A binder for this site on an AsnC-family transcriptional regulator from the TACK group had to satisfy two kinds of chemistry at once. An exposed strand edge offered backbone hydrogen bonds, which demand precise alignment, while the neighbouring helix mixed greasy side chains with charged ones, which are costly to bury without a partner.

Target sequence: MDGLDIEILRELVRDGRITVSDLAKKLGVPRTTLDSRMRKLVESGIIKRFTALIDYKKIGYQITAFVLVQIKRRKPEQDKSNQEIFIEEIARESEGREDLPWIEEAHIITGDYDILLKVRARDMDELTRFLITELARHPDVERTHTMMVLKSPYSSVAPLEKFSP

Starting sequence of the 86-residue minibinder: MKFEFLNKDVKLKMELEIEELEDGHFLSLNATLDYRKDGGKTKSKVDVDLEVFVPKGDDEEYERVKKIIYEMYDAIKEIAKEEFLQ

Computed backbone of the complex, before any changes:
Amino acid sequence: MDGLDIEILRELVRDGRITVSDLAKKLGVPRTTLDSRMRKLVESGIIKRFTALIDYKKIGYQITAFVLVQIKRRKPEQDKSNQEIFIEEIARESEGREDLPWIEEAHIITGDYDILLKVRARDMDELTRFLITELARHPDVERTHTMMVLKSPYSSVAPLEKFSP
Amino acid sequence: MKFEFLNKDVKLKMELEIEELEDGHFLSLNATLDYRKDGGKTKSKVDVDLEVFVPKGDDEEYERVKKIIYEMYDAIKEIAKEEFLQ
């Protein structure tokens, strides 16, 4: 990864809809060079995918919460940890059932809790039912701890000023 | 404001408090639910903590936070009664 690759990433973070032609002109390189570099960035997994950033509150997901989960220690069934198995199960349940909130992120963490979930819900009943029935009744759950997000005044898409060609 | 609910399956304790301070309001909801999944023995615990200070003069934020706290309190109370009574 070199200085041209870094410049490509910077411009894509600013405008993911920039055309290859416009980007090539802006960076002063042939279009074929840019095509090759972008393909390599995608193939290597440095660019995971192209998508849109959505303000989910505006489409009905008004509630955000972080949920810490401690699970019971059990013998692993396969190569996966109990935490990975639990996450896969609840993610599948969330995708398959309309009455469950959206699990936006799930992380395996250190400390007294094993898992951190970032959850978005359409209303308080949806979140609460998830917490006190689905999680509370889950055979692998030892305890949970929920923190409501009151405001999200800052988020960053990329460390643009920290990039250096 | 306090609410307790206890039967063979569940022990729920909640406290909602709004305290008027010199420079604003402190709003809190603390809820714990002990769920008994194996014949009455406590097997999981759910905690919900929301504590926040709203400065004097920010009436819109105060009403917004107050609504959130009361909505969660009422949701926990009613869903617990719905799901765990009997």

All structures and binding outcomes described here came from computation, and none was measured. In the starting model, the binder's fourth strand paired with target E142, T144 and T146, and its helix lay across the target helix spanning M124 to R137. Each mutant was built on the running best, initially the starting design.

Next to the running best, the D47N+R64Y+A75D+E82N mutant was predicted to bind far worse. Binder N47 preserved the strand pairing, but Y64 gave up a hydrogen bond to the target's L150 backbone, and N82 lost the salt bridge to target R129. Although D75 bonded to the backbone of target D125, it brought a carboxylate near an acidic residue, possibly adding to the cost.

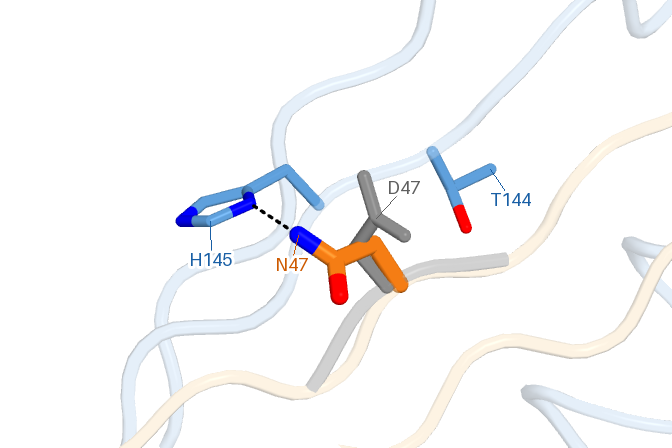
D47N beside target T144 and H145, with the old side chain gray, the new one orange and target residues blue. Here and below, any dashes link polar atoms that lie close in one sampled model; only those that persist from model to model count as bonds in the text.

Mutant Y35E+E83A was computed to be affinity-lowering. Binder Y35 had rested against target A136 and R137, whereas E35 found no lasting partner. Alanine at 83 could not replace the glutamate's salt bridges to target R129 and R137. Both changes withdrew contacts from R137, a plausible source of the loss.

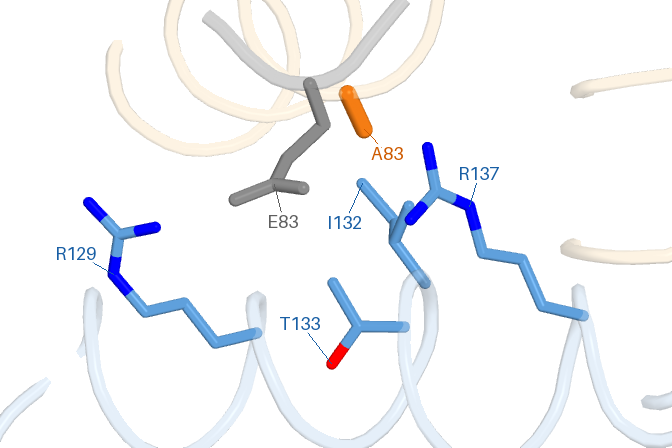
E83A with target R129, I132, T133 and R137.

Predicted binding was impaired in L33V+Y35R+E61M+R64E. Binder V33 and R35 kept their predecessors' partners, and M61 gained contact with target K151, but E64 lost the bond to the target's L150 backbone. That loss, or the positive charge of R35 beside target R137, may have been responsible.

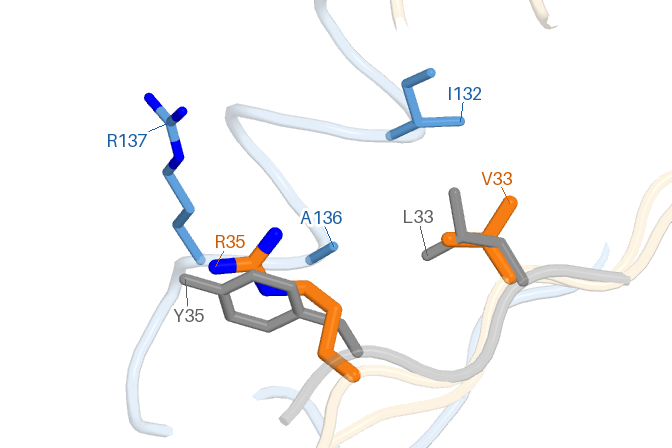
Y35R and L33V with target I132, A136 and R137.

The D47H+V48Y+I68G+M72I mutant bound far worse than the running best in the model. Binder H47 maintained the pairing, and Y48 reached target T128 and L131. However, I72 retained target M124 while losing L127 and M148, and G68 left the interface. Thinner hydrophobic cover probably mattered, as might the tendency of glycine to loosen a helix.

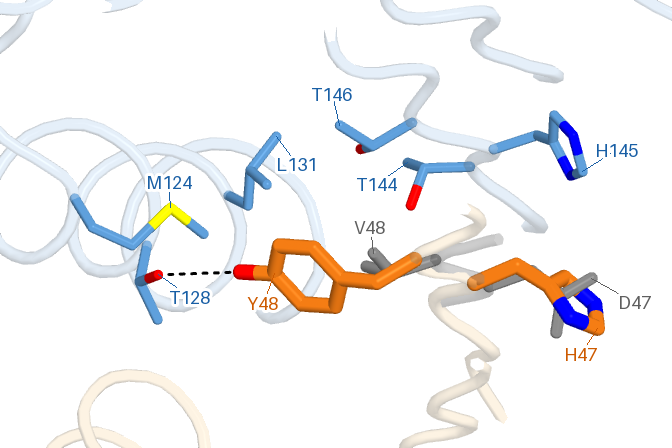
D47H and V48Y with target M124, T128, L131 and T144 to T146.

S44D+K45Y+E71A+E82R was predicted to be strongly affinity-lowering. No reliable bound arrangement emerged, so new contacts could not be read. The original binder residues had engaged the target's A136 backbone, strand edge, M124 and R129, respectively. Reversing the charge that faced R129 was one plausible liability.

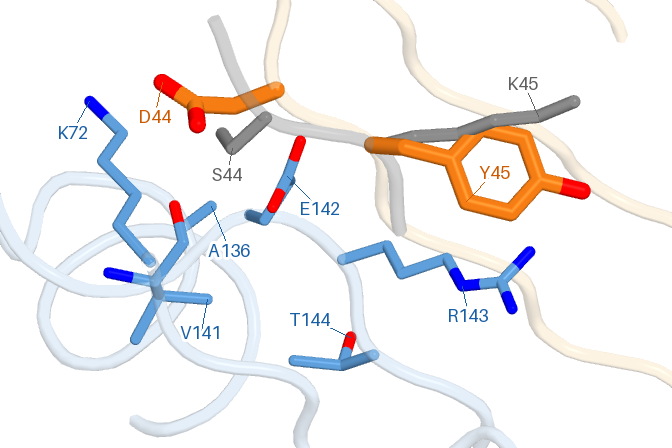
K45Y and S44D with target K72, A136 and V141 to T144.

In modelled binding, E61D+I79W was impaired. Binder D61 gained a salt bridge to target K151, but W79 held only I132, where isoleucine had also fitted against D125, T128 and R129. The salt bridge from binder E82 to target R129 disappeared too, suggesting that the broad indole disturbed the fit between the helices.

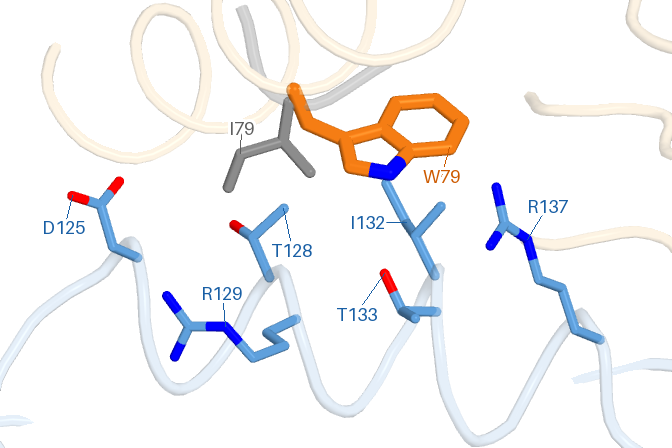
I79W with target D125, T128, R129, I132, T133 and R137.

Against the running best, V48I+F84Y was predicted to bind better. The extra carbon of binder I48 turned a glancing approach to target L131 into firm contact. Y84 stayed against target R137 and added hydrogen bonds to it and to the I132 backbone. Each small extension seemed to reach a nearby partner, though their contributions were not separated. Both were carried forward in the new running best.

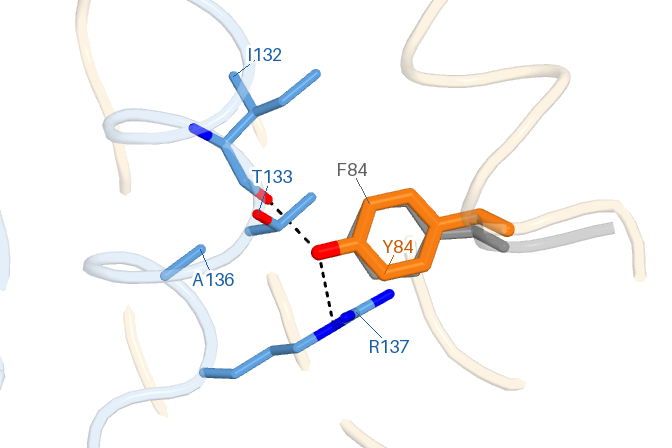
F84Y with target I132, T133, A136 and R137.

D49Y+V52A+I79Y+E82Y was computed to lower affinity sharply. Binder Y49 kept its backbone bond but left target H145, and A52 scarcely reached target L150. Y79 lost target D125 and I132, while neither Y82 nor the unchanged E83 formed a salt bridge with R129. The added rings evidently made poor substitutes for a compact fit and paired charges.

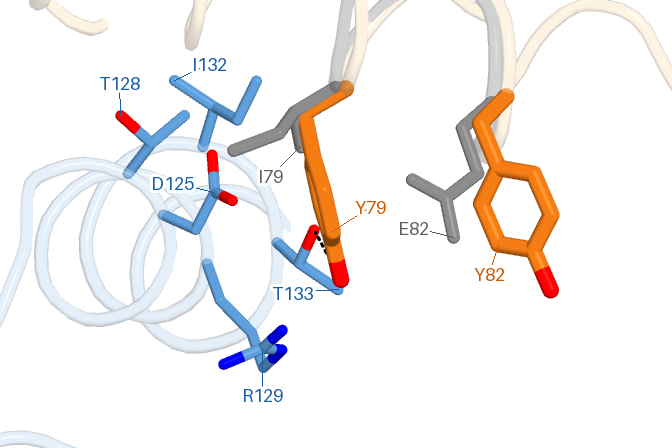
I79Y and E82Y with target D125, T128, R129, I132 and T133.

Predicted binding of A75F+I79E was severely impaired. Binder F75 added contact with target D125, but E79 placed a negative charge near that same aspartate. Both binder E82 and E83 lost their salt bridges to target R129. Repulsion and crowding between the helices were reasonable explanations.

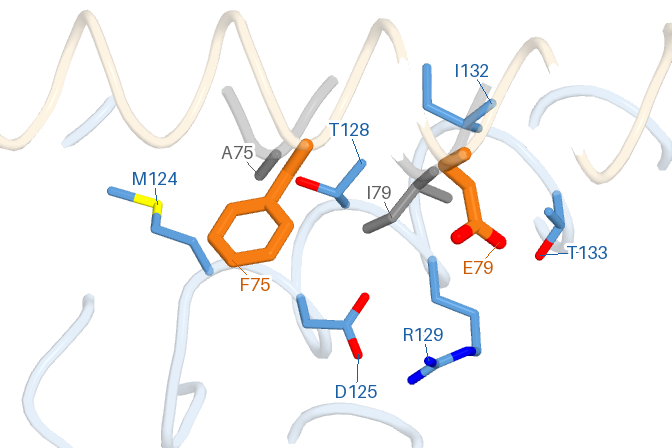
I79E and A75F with target M124, D125, T128, R129, I132 and T133.

Compared with the running best, D47F+I48G was expected to bind far worse. The binder shifted on the target: F47 met M148 instead of pairing with T144 and T146, and G48 bonded to the T146 backbone but no longer touched L131. Losing the isoleucine, and gaining a flexible glycine, may have let the strand slip.

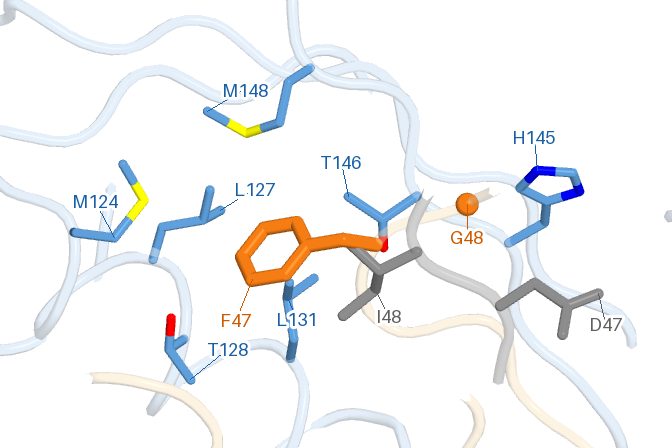
D47F and I48G, with the old binder laid onto the new pose, beside target M124, L127, T128, L131, H145, T146 and M148.

Mutant V10A+K45E+M72F+A75S was predicted to be affinity-enhancing. Binder F72 covered target M124, L127 and M148, where the running best's methionine missed L127. S75 hydrogen-bonded to target D125 and T128, a job suited to a small, neutral hydroxyl. E45 kept the same backbone pairing, and position 10 remained off the interface. The helix changes offered the clearest explanation, but none was tested alone. This mutant became the running best, with all four changes retained.

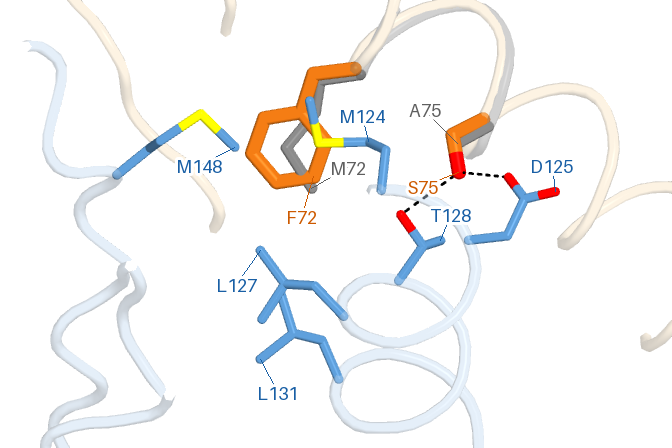
M72F and A75S with target M124, D125, L127, T128, L131 and M148.

Binding-wise, S44Q+D47E was modelled as impaired. Binder E47 reproduced the aspartate's contacts, while Q44 exchanged a hydrogen bond to the target's A136 backbone for one to that of H138. Binder Y35 lost target A136, and binder K43 lost its bond to target K72. The longer side chain at 44 may have displaced its neighbours.

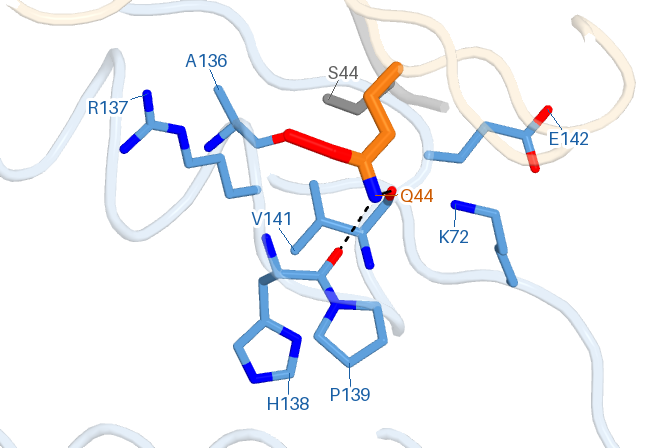
S44Q with target K72, A136 to P139, V141 and E142.

Next to the running best, E61D+I68E+F72M+Y84F was predicted to bind worse. Binder D61 preserved the salt bridge to target K151, but E68 only brushed target L150. Of the two reversions, M72 relinquished target L127 and M148, and F84 lost the bond to the I132 backbone. This fitted a role for the earlier changes, although the new charge near a greasy patch could also have hurt.

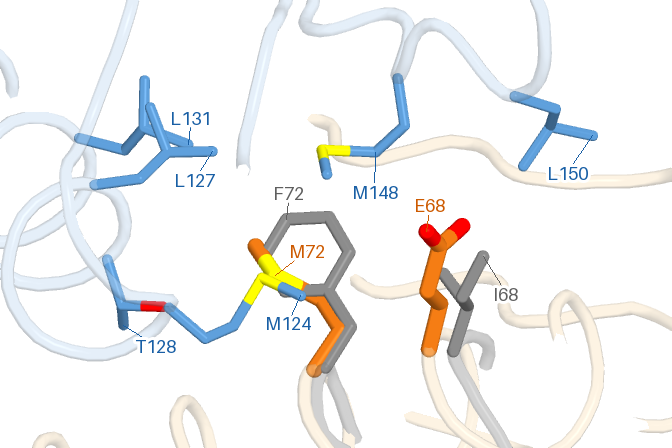
F72M and I68E with target M124, L127, T128, L131, M148 and L150.

L33I+E45N+I79F+E83M was computed to be strongly affinity-lowering. Binder I33 and N45 kept the existing contacts, but F79 lost target I132. Uncharged M83 could not form salt bridges with target R129 and R137, and binder E82 lost its bridge as well. Once again, an aromatic residue at 79 coincided with disrupted charge pairing nearby.

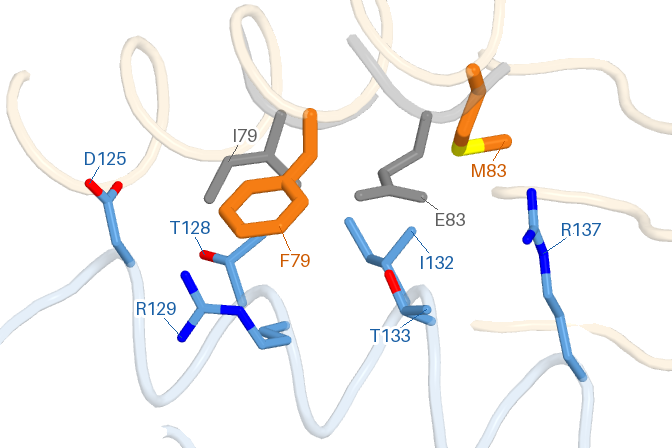
I79F and E83M with target D125, T128, R129, I132, T133 and R137.

Predicted binding of T42S+V65I was essentially unchanged. Binder T42 had only grazed target P139, and neither S42 nor either residue at 65 made a lasting contact. Conservative changes at the margin apparently mattered little, despite some rearranged contacts elsewhere. Neither was carried forward.

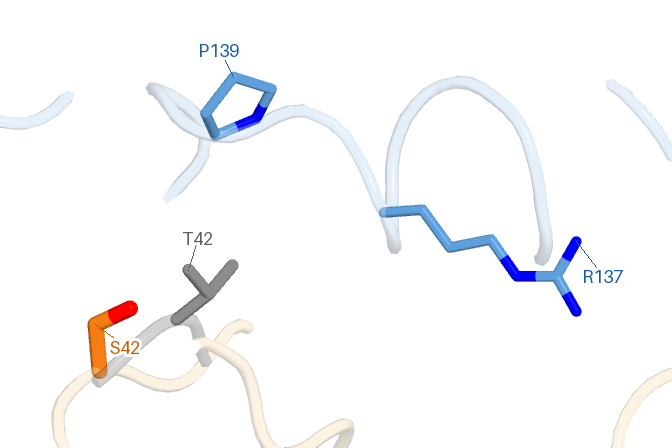
T42S with target R137 and P139.

Relative to the running best, L33V+S44P+D49L+E61I bound far worse in the prediction. Binder V33 still touched target I132, but P44, which has neither a hydroxyl nor an amide hydrogen, lost the bond to target A136. L49 no longer paired with target T146, and I61 gave up the K151 salt bridge. Polar attachments thus failed at widely separated points, probably compounding one another.

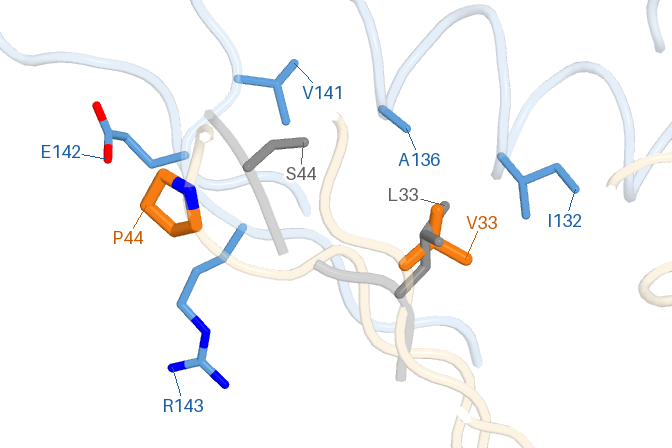
S44P and L33V with target I132, A136 and V141 to R143.

S44I+E45D+L50I+A80G was predicted to lower affinity greatly. Binder I44 touched more of the target but lost the hydrogen bond to A136, and I50 kept target M148 while losing L150. D45 and G80 left their contacts as before, although aspartate in a strand and glycine in a helix may have weakened the binder's own structure.

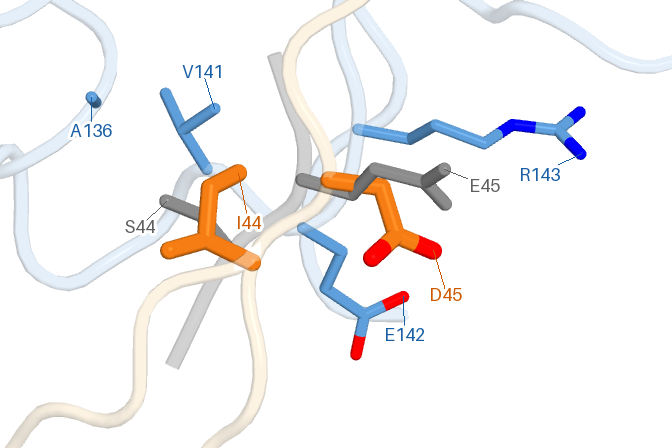
S44I and E45D with target A136 and V141 to R143.

The best design overall combined V10A+K45E+V48I+M72F+A75S+F84Y. It was predicted to bind far better than the starting design, and its interface was modelled with confidence.

Final sequence: MKFEFLNKDAKLKMELEIEELEDGHFLSLNATLDYRKDGGKTKSEVDIDLEVFVPKGDDEEYERVKKIIYEFYDSIKEIAKEEYLQ

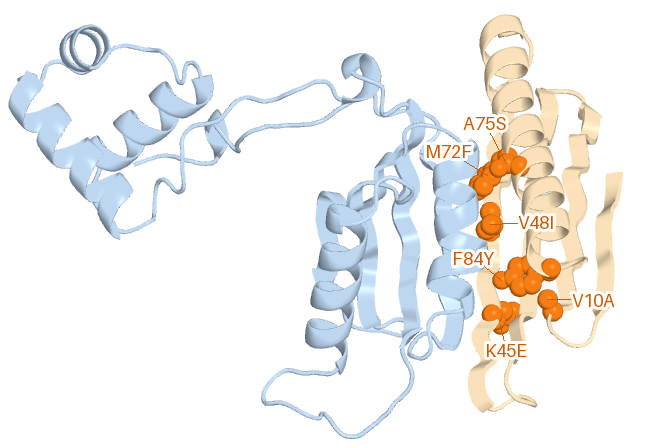
The final complex, with the target pale blue, the binder pale orange and side chains that differ from the start as orange spheres.

For this target, the predictions favored a binder strand whose backbone at 45, 47 and 49 paired with target E142, T144 and T146, flanked by a small serine at 44 bonding to A136. Beside it they favored hydrophobic cover: binder I48 on target L131, F72 over M124, L127 and M148, and L50, V52 and I68 around L150. Between the helices, the preferred binder residues were a small hydroxyl at 75, facing target D125 and T128, and a compact, branched isoleucine at 79. Farther along, glutamates at 82 and 83 answered target R129, with E83 also reaching R137. Tyrosines at 35 and 84 lay against that arginine, and the latter bonded to the target's I132 backbone. At the opposite end, binder E61 and R64 engaged target K151 and L150.

The predictions disfavored aromatic rings at binder position 79, acids near target D125, removal of the glutamates facing the arginines, replacement of binder S44, and glycine or proline in the contacting strand and helix. Because every mutant carried several changes, these preferences remained inferences from combinations.